# Mutating a nanobody against a bacterial addiction module antitoxin

The surface this nanobody covers on its target, a bacterial addiction module antitoxin, is made of a strand near the N-terminus and the helices beside it. Hydrophobic side chains lie among polar and charged ones, and the strand offers backbone groups for hydrogen bonding. All structures and binding outcomes here are computed predictions, and none comes from an assay.

Target: MEKYNIELTYSAEKALFQLSKEPIQKIMAAIQSLTENPYPVGCRKLSGEDGIYRIRVGTYRIIYSIHKKEILIKILKVGHRKEIYR

Starting nanobody: EVQLQASGGGLVQAGGSLRLSCAASGRTEGIFYMAWFRQAPGKEREFVTAIMVIIGQESYTDSVKGRFTISRDNAKNTVYLEMNSLKPEDTAVYYCATAKRIRSNSYTDPKGYAYWGQGTQVTVSS

The predicted pose of the binder on its target:
């Protein structure tokens, strides 16, 4: 099983640093788990050709893209479920 | 794109203490790990310690546990290494390094770090 590398976009990093400690820890644990499994139970595909997915962590959502050739996941957006699509 | 400046090395007697610092500048967004490695003459570069920036999780090689402490100043993008109870075998050039990618259990591998400082010499006399 290939292990993916994970990068954060600038936007995702800024969103993480604005959160309190407890959500950050849970969200980072979920992000790190993507290195082992980019398609965890409950992930949802958002865009077909771009390979964009979403996972849930409590009331938060993490939007990410999978780049299979580079074995790379980019964390595109992190936010509360009510605001992540704005 | 990331520049690292390591400082604080010097000459100290065995049992003494030193504090190293490593300041990151340039495009510092997305740094996941900041780490210290060291290299003694004629030896391979070896892992000393790392901190995962966002959550503050610290990891240490066994030979320095209880003697060395890594810490980070989030406001200054600076990591520190407090070295206590120094021994002659700690003598080395100490390098700081950063990684912008997460890989499971790869933080001890120098190849996982894209950006390196110039190093600072630590010499511990008996």
């Amino acid at each position: 099983m290939e292990k993916y590398n994970i990068e954060l976009t600038y936007s995702a990093e800024k969103a993480l640093f604005q959160l309190s400690k407890e959500p950050i820890q849970k969200i980072m644990a979920a992000i790190q788990s993507l290195t082992e499994n980019p398609y965890p139970v409950g992930c949802r595909k958002l865009s077909g050709e771009d390979g964009i997915y979403r996972i849930r962590v409590g009331t938060y959502r993490i939007i990410y893209s999978i780049h299979k050739k580079e074995i790379l996941i980019k964390i595109l957006k992190v936010g509360h479920r009510k605001e992540i699509y704005r | 794109e990331v520049q690292l400046q390591a400082s604080g090395g010097g000459l100290v007697q065995a049992g003494g203490s030193l504090r190293l610092s490593c300041a990151a500048s340039g495009r510092t967004e997305g740094i996941f790990y900041m780490a210290w490695f060291r290299q003694a003459p004629g030896k391979e570069r070896e892992f000393v310690t790392a901190i995962m920036v966002i959550i503050g999780q610290e990891s240490y090689t066994d030979s320095v546990k209880g003697r060395f402490t890594i810490s980070r100043d989030n406001a200054k993008n600076t990591v520190y290494l407090e070295m206590n109870s120094l021994k002659p075998e700690d003598t080395a050039v100490y390098y700081c390094a950063t990684a912008k990618r997460i890989r499971s259990n790869s933080y001890t591998d120098p190849k996982g770090y894209a950006y390196w400082g110039q190093g600072t010499q630590v010499t511990v006399s008996s």

Residues are numbered sequentially along each chain, not by an antibody scheme. Each step makes one mutation in the parent, meaning the best nanobody so far.

1. I55T changes a CDR2 isoleucine that rests against the target's I24, Q25 and M28. Its predicted effect on binding is strongly favorable, and the mutant becomes the parent. Threonine keeps only the M28 contact, while the nanobody's F32 gains the target's I6 and its R103 loses a hydrogen bond to the target's N5. A smaller, more polar side chain may suit this partly polar spot and let the neighboring loops settle.

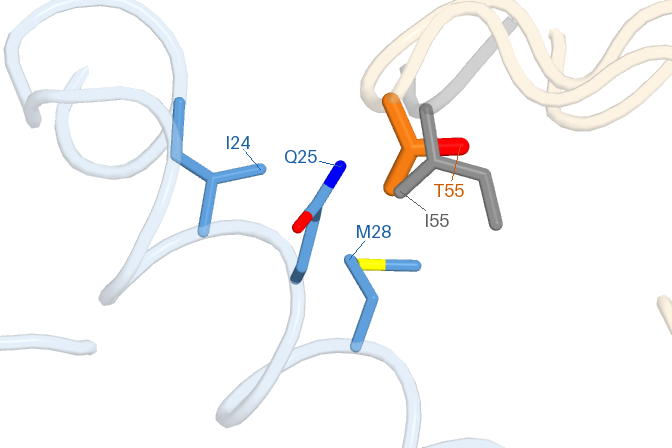
I55T beside the target's I24, Q25 and M28, with the old side chain in gray, the new one in orange and target residues in blue. Throughout, dashed lines are the polar contacts of just the one model drawn; the discussion ignores those that don't recur across predictions.

2. V53I enlarges a CDR2 valine that only grazes the target's F17. Under this mutation, the modelled interface becomes neither stronger nor weaker, so the parent stays. Isoleucine grazes F17 just as lightly, which suggests that the extra carbon finds little to bury.

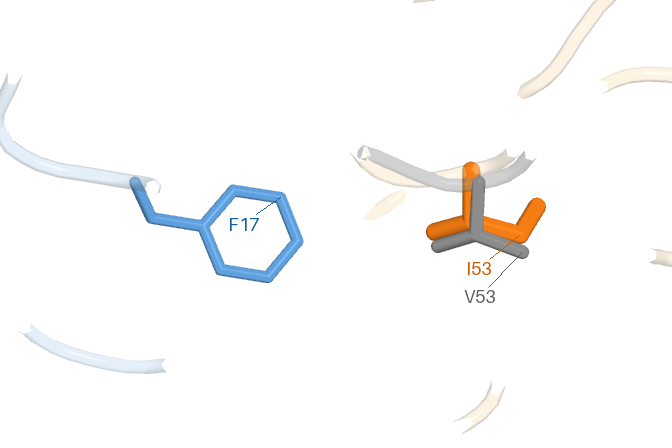
V53I and the target's F17.

3. R103T replaces a CDR3 arginine that lies along the target's K3 and N5 and hydrogen bonds to the K3 backbone. Once it is introduced, the predicted interaction weakens, and arginine is kept. Threonine still meets N5 but loses K3, probably because it is too short to reach that loop.

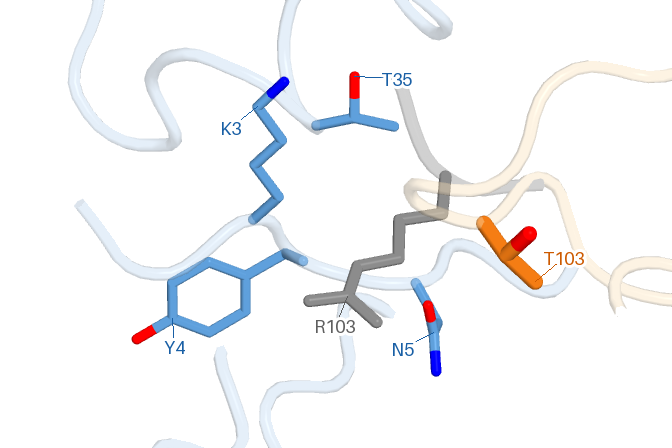
R103T with the target's K3, Y4, N5 and T35.

4. R101Y alters a CDR3 arginine that touches the target's N5, E7 and L72 and forms a salt bridge with E7. Predicted binding worsens sharply, and the mutation is dropped. Tyrosine stays against N5 and E7 but loses L72 and the salt bridge, and the nanobody's F32 slips off the target's I6 and E7. A neutral ring seems a poor substitute for a positive charge opposite this glutamate.

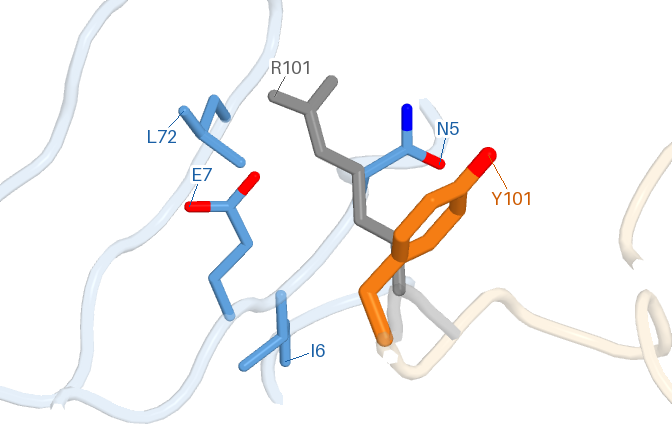
R101Y with the target's N5, I6, E7 and L72.

5. M52D puts an acid in place of a CDR2 methionine that leans on the target's M28 and Q32. The computed verdict is strongly unfavorable, so methionine stays. Aspartate makes no lasting contact, and the nanobody's F32 and R101 both lose some of their packing. A short, charged group is probably costly to bury beside the greasy M28.

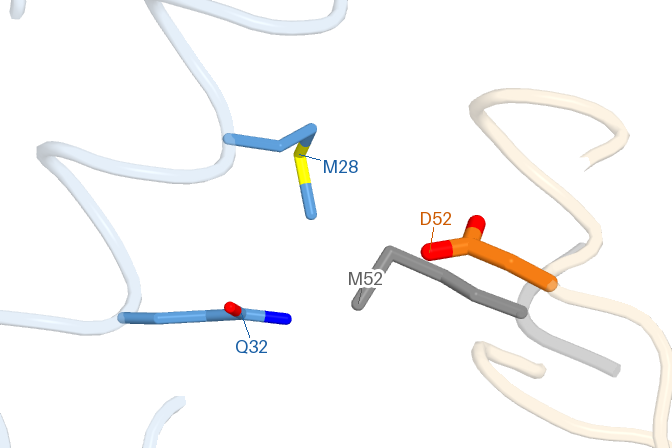
M52D with the target's M28 and Q32.

6. Y33G removes a CDR1 tyrosine side chain that hydrogen bonds to the target's Q32. The interface is expected to become much weaker, and the parent is unchanged. Glycine has no stable contact, and although the nanobody's R103 regains its bond to the target's N5, F32 next door loses the target's I6, E7 and L8. The tyrosine may help hold its neighbor in place, whereas glycine lets the loop flex.

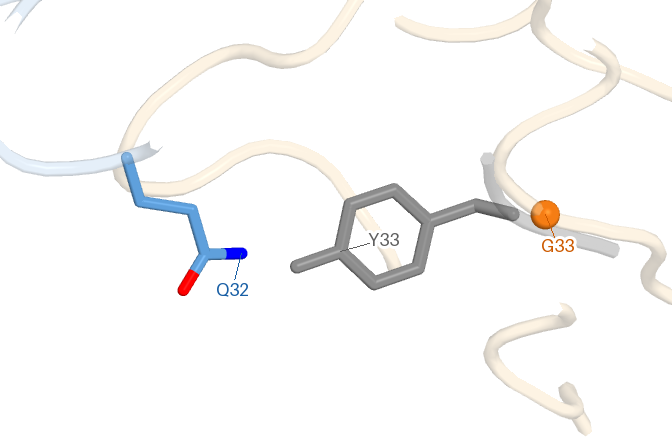
Y33G and the target's Q32.

7. I102L swaps isomers at a CDR3 position that pairs backbone to backbone with the target's I6 and sits against its Q32. The modelled interaction strengthens, making this the new parent. Leucine keeps those contacts, and the backbone of the nanobody's R103 gains a hydrogen bond to Q32, while its M52 and R101 lose touch with the target's Q32 and L72, respectively. Moving the branch point away from the main chain may let CDR3 sit more comfortably between strand and helix.

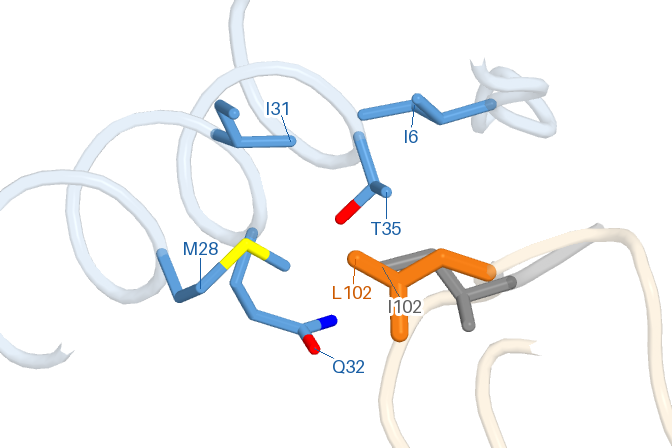
I102L among the target's I6, M28, I31, Q32 and T35.

8. I54L makes the same swap in CDR2, where isoleucine nestles against the target's L16, F17 and M28. Predicted binding holds, and isoleucine is retained. Leucine meets the same residues, so this hydrophobic patch appears to accept either shape.

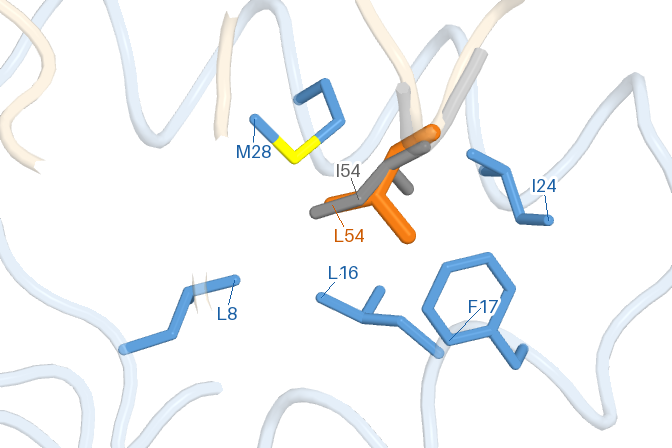
I54L among the target's L8, L16, F17, I24 and M28.

9. Y33A trims the CDR1 tyrosine, which in the current parent only brushes the target's Q32. The prediction is unfavorable, and tyrosine stays. Alanine makes no persistent contact, and the nanobody's R103 loses both its packing against the target's N5 and its backbone bond to Q32. As with glycine, the losses spread to other residues, suggesting that the ring supports the binding loops.

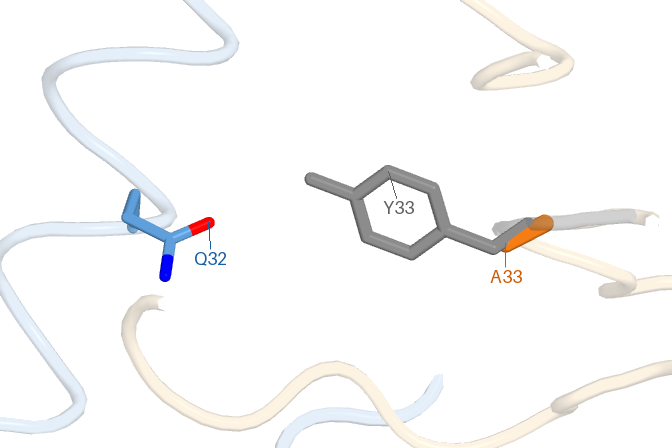
Y33A and the target's Q32.

10. L102N puts a polar amide in place of the CDR3 leucine that pairs with the target's I6 backbone and lies against its Q32. The computed interface becomes much weaker, so leucine remains. Asparagine keeps the backbone pairing but not the Q32 contact, while the nanobody's R103 loses its bond to Q32 and its F32 loses the target's E7. The position appears to need a hydrophobic side chain as well as the backbone bond.

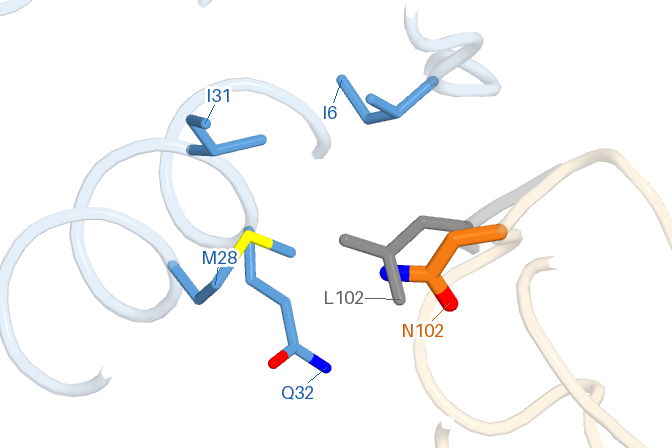
L102N with the target's I6, M28, I31 and Q32.

11. F32Y adds a hydroxyl to the CDR1 phenylalanine that sits among the target's I6, E7, L8 and M28. The predicted interaction weakens greatly, and the mutation is discarded. Tyrosine retains only L8, and the backbone bond from the nanobody's R103 to the target's Q32 disappears. This largely nonpolar site probably has neither room nor a partner for the hydroxyl.

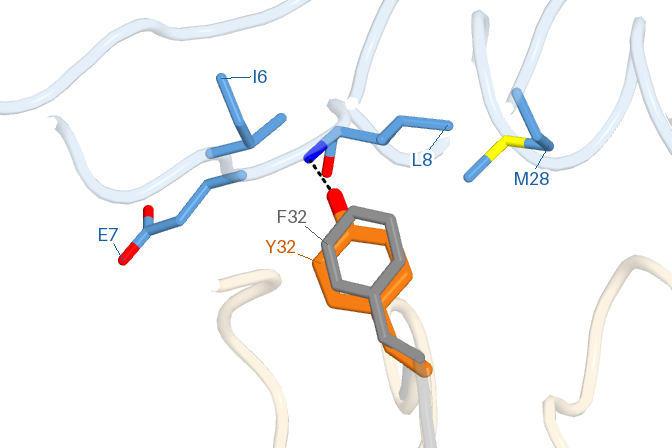
F32Y among the target's I6, E7, L8 and M28.

12. T55P replaces the CDR2 threonine that touches the target's M28. Modelled binding worsens severely, and threonine is kept. Proline contacts the target's Q25 as well as M28, but the nanobody's R103 loses its backbone bond to the target's Q32. Small size is evidently not enough here: proline restricts the backbone and lacks an amide hydrogen, which may distort the loop.

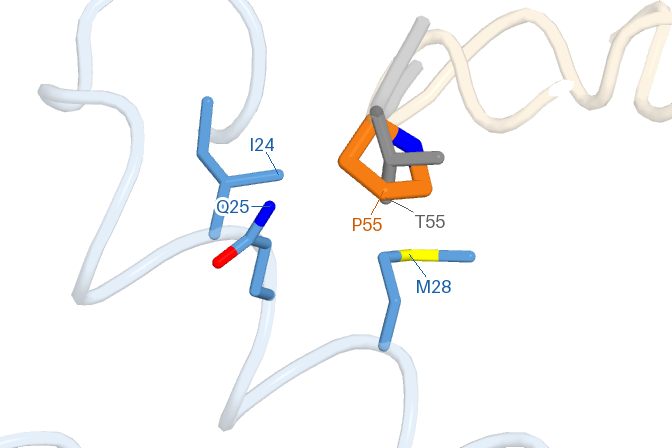
T55P beside the target's I24, Q25 and M28.

13. S104R introduces a long, basic side chain where a CDR3 serine hydrogen bonds to the target's E36. The computed effect is unfavorable, so serine stays. Arginine does form a salt bridge with E36, but the neighboring R103 shifts toward the target's K3 and loses its contacts with N5 and Q32. Making room for the larger residue may cost more than the charge pair returns.

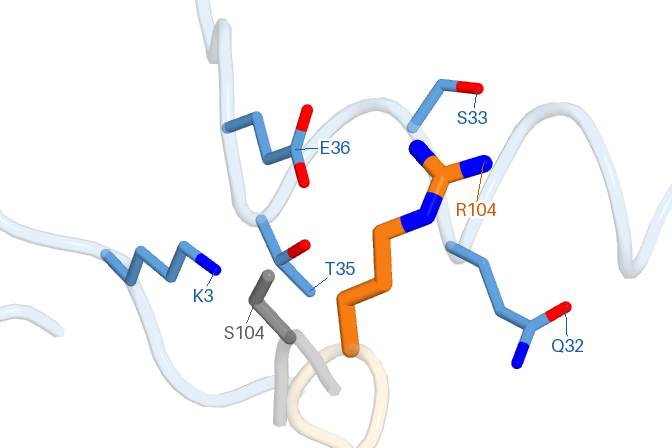
S104R with the target's K3, Q32, S33, T35 and E36.

14. F32L puts a smaller hydrophobic residue in place of the CDR1 ring that contacts the target's I6, E7, L8 and M28. The interface is predicted to become far weaker, and the parent stands. Leucine reaches only L8. Together with the tyrosine result, this suggests a site closely matched to phenylalanine in both shape and polarity.

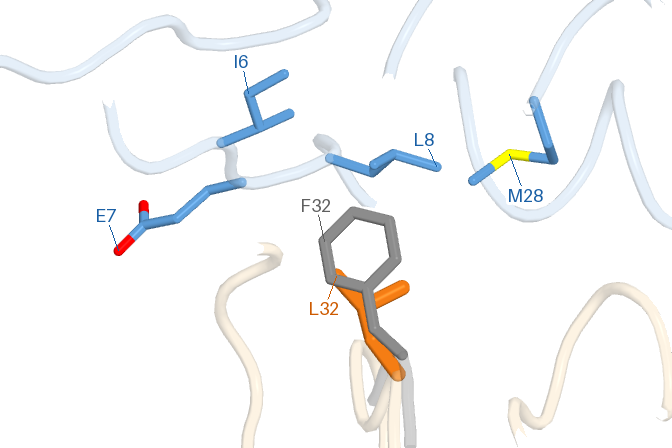
F32L among the target's I6, E7, L8 and M28.

15. S104E places an acid at the CDR3 serine that hydrogen bonds to the target's E36. The predicted interaction weakens drastically, and serine is again retained. The complex is modelled too uncertainly for its contacts to be read. Repulsion from E36 is plausible, though arginine's result hints that length is a problem too.

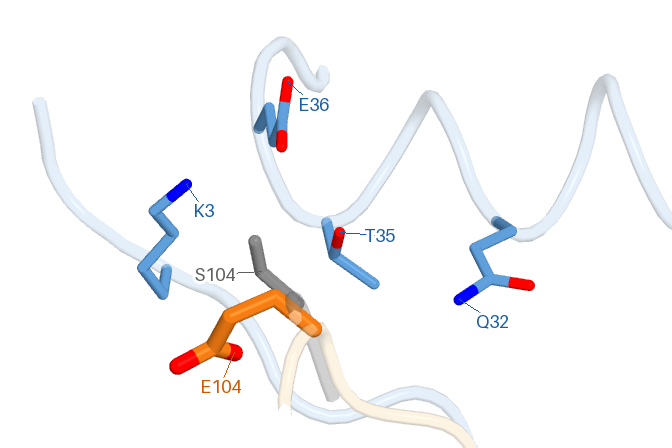
S104E with the target's K3, Q32, T35 and E36.

16. K100S shortens a CDR3 lysine that has only marginal contact with the target's I6 and E7. Computed binding worsens greatly, so lysine stays. Serine is similarly marginal, and the nanobody's R103 loses contact with the target's N5. These small changes do not explain the size of the drop; lysine may shape the loop or supply useful positive charge near E7.

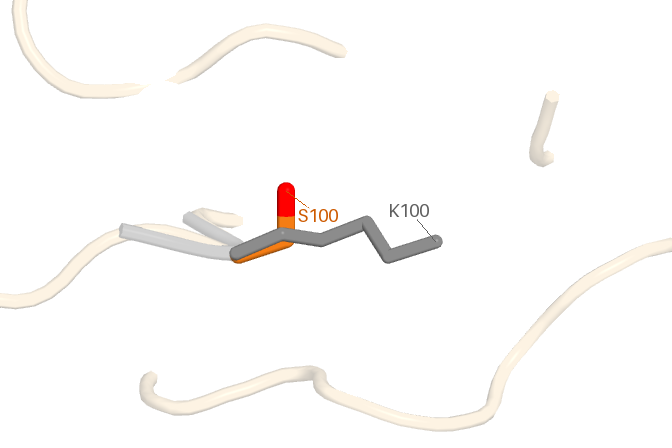
K100S, with no target residue near enough to be drawn.

17. E29S removes a negative charge from CDR1, where the glutamate skims the target's E13. The predicted effect is favorable, and the mutant becomes the parent. Serine touches the target's Y10 and E13 only lightly, so packing hardly accounts for the gain. Relief of repulsion between the two glutamates is a likely reason.

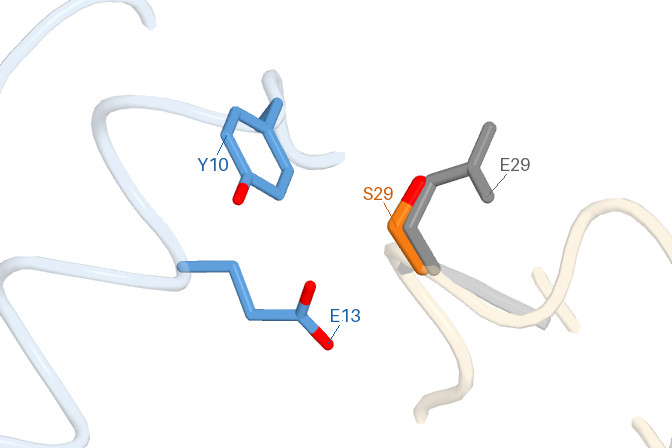
E29S with the target's Y10 and E13.

The best design overall carries E29S, I55T and I102L. It is predicted to bind far better than the starting nanobody, and its interface is modelled with confidence.

Final nanobody: EVQLQASGGGLVQAGGSLRLSCAASGRTSGIFYMAWFRQAPGKEREFVTAIMVITGQESYTDSVKGRFTISRDNAKNTVYLEMNSLKPEDTAVYYCATAKRLRSNSYTDPKGYAYWGQGTQVTVSS

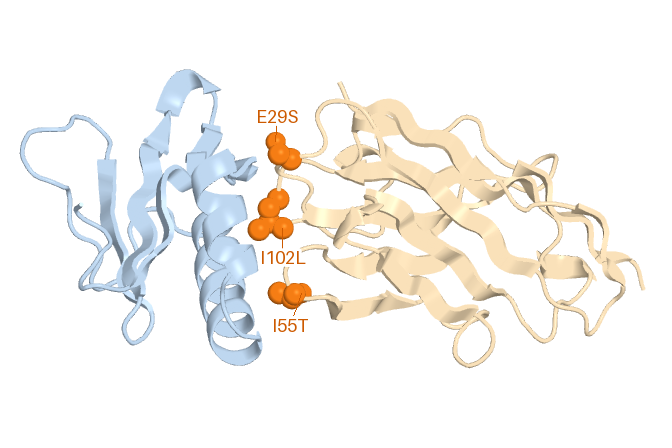
The final complex, with the target in pale blue, the nanobody in pale orange and the side chains that differ from the start as orange spheres.

Against this target, the predictions favor a hydrophobic center spanning strand and helices. That means phenylalanine at nanobody position 32, against the target's I6, E7, L8 and M28, and leucine at 102, pairing with the I6 backbone and touching the target's I31 and Q32. In CDR2, either isoleucine or leucine at 54 covers the target's L16, F17 and M28, valine or isoleucine serves at 53, and threonine is preferred at 55.

Around that center, they favor the nanobody's R101 for its salt bridge to the target's E7, and arginine over threonine at 103. The backbones of the nanobody's G30 and R103 add hydrogen bonds to the target's E13 and Q32, respectively. Serine is the best residue tried at 29 and 104, each near a target glutamate. The nanobody's Y33, M52 and K100 are worth keeping even though their direct contacts are sparse.

The predictions argue against acids at nanobody positions 29, 52 and 104, proline at 55, asparagine at 102, and even close substitutes for F32. They also warn against arginine at 104, where a new salt bridge comes with lost contacts next door and weaker predicted binding.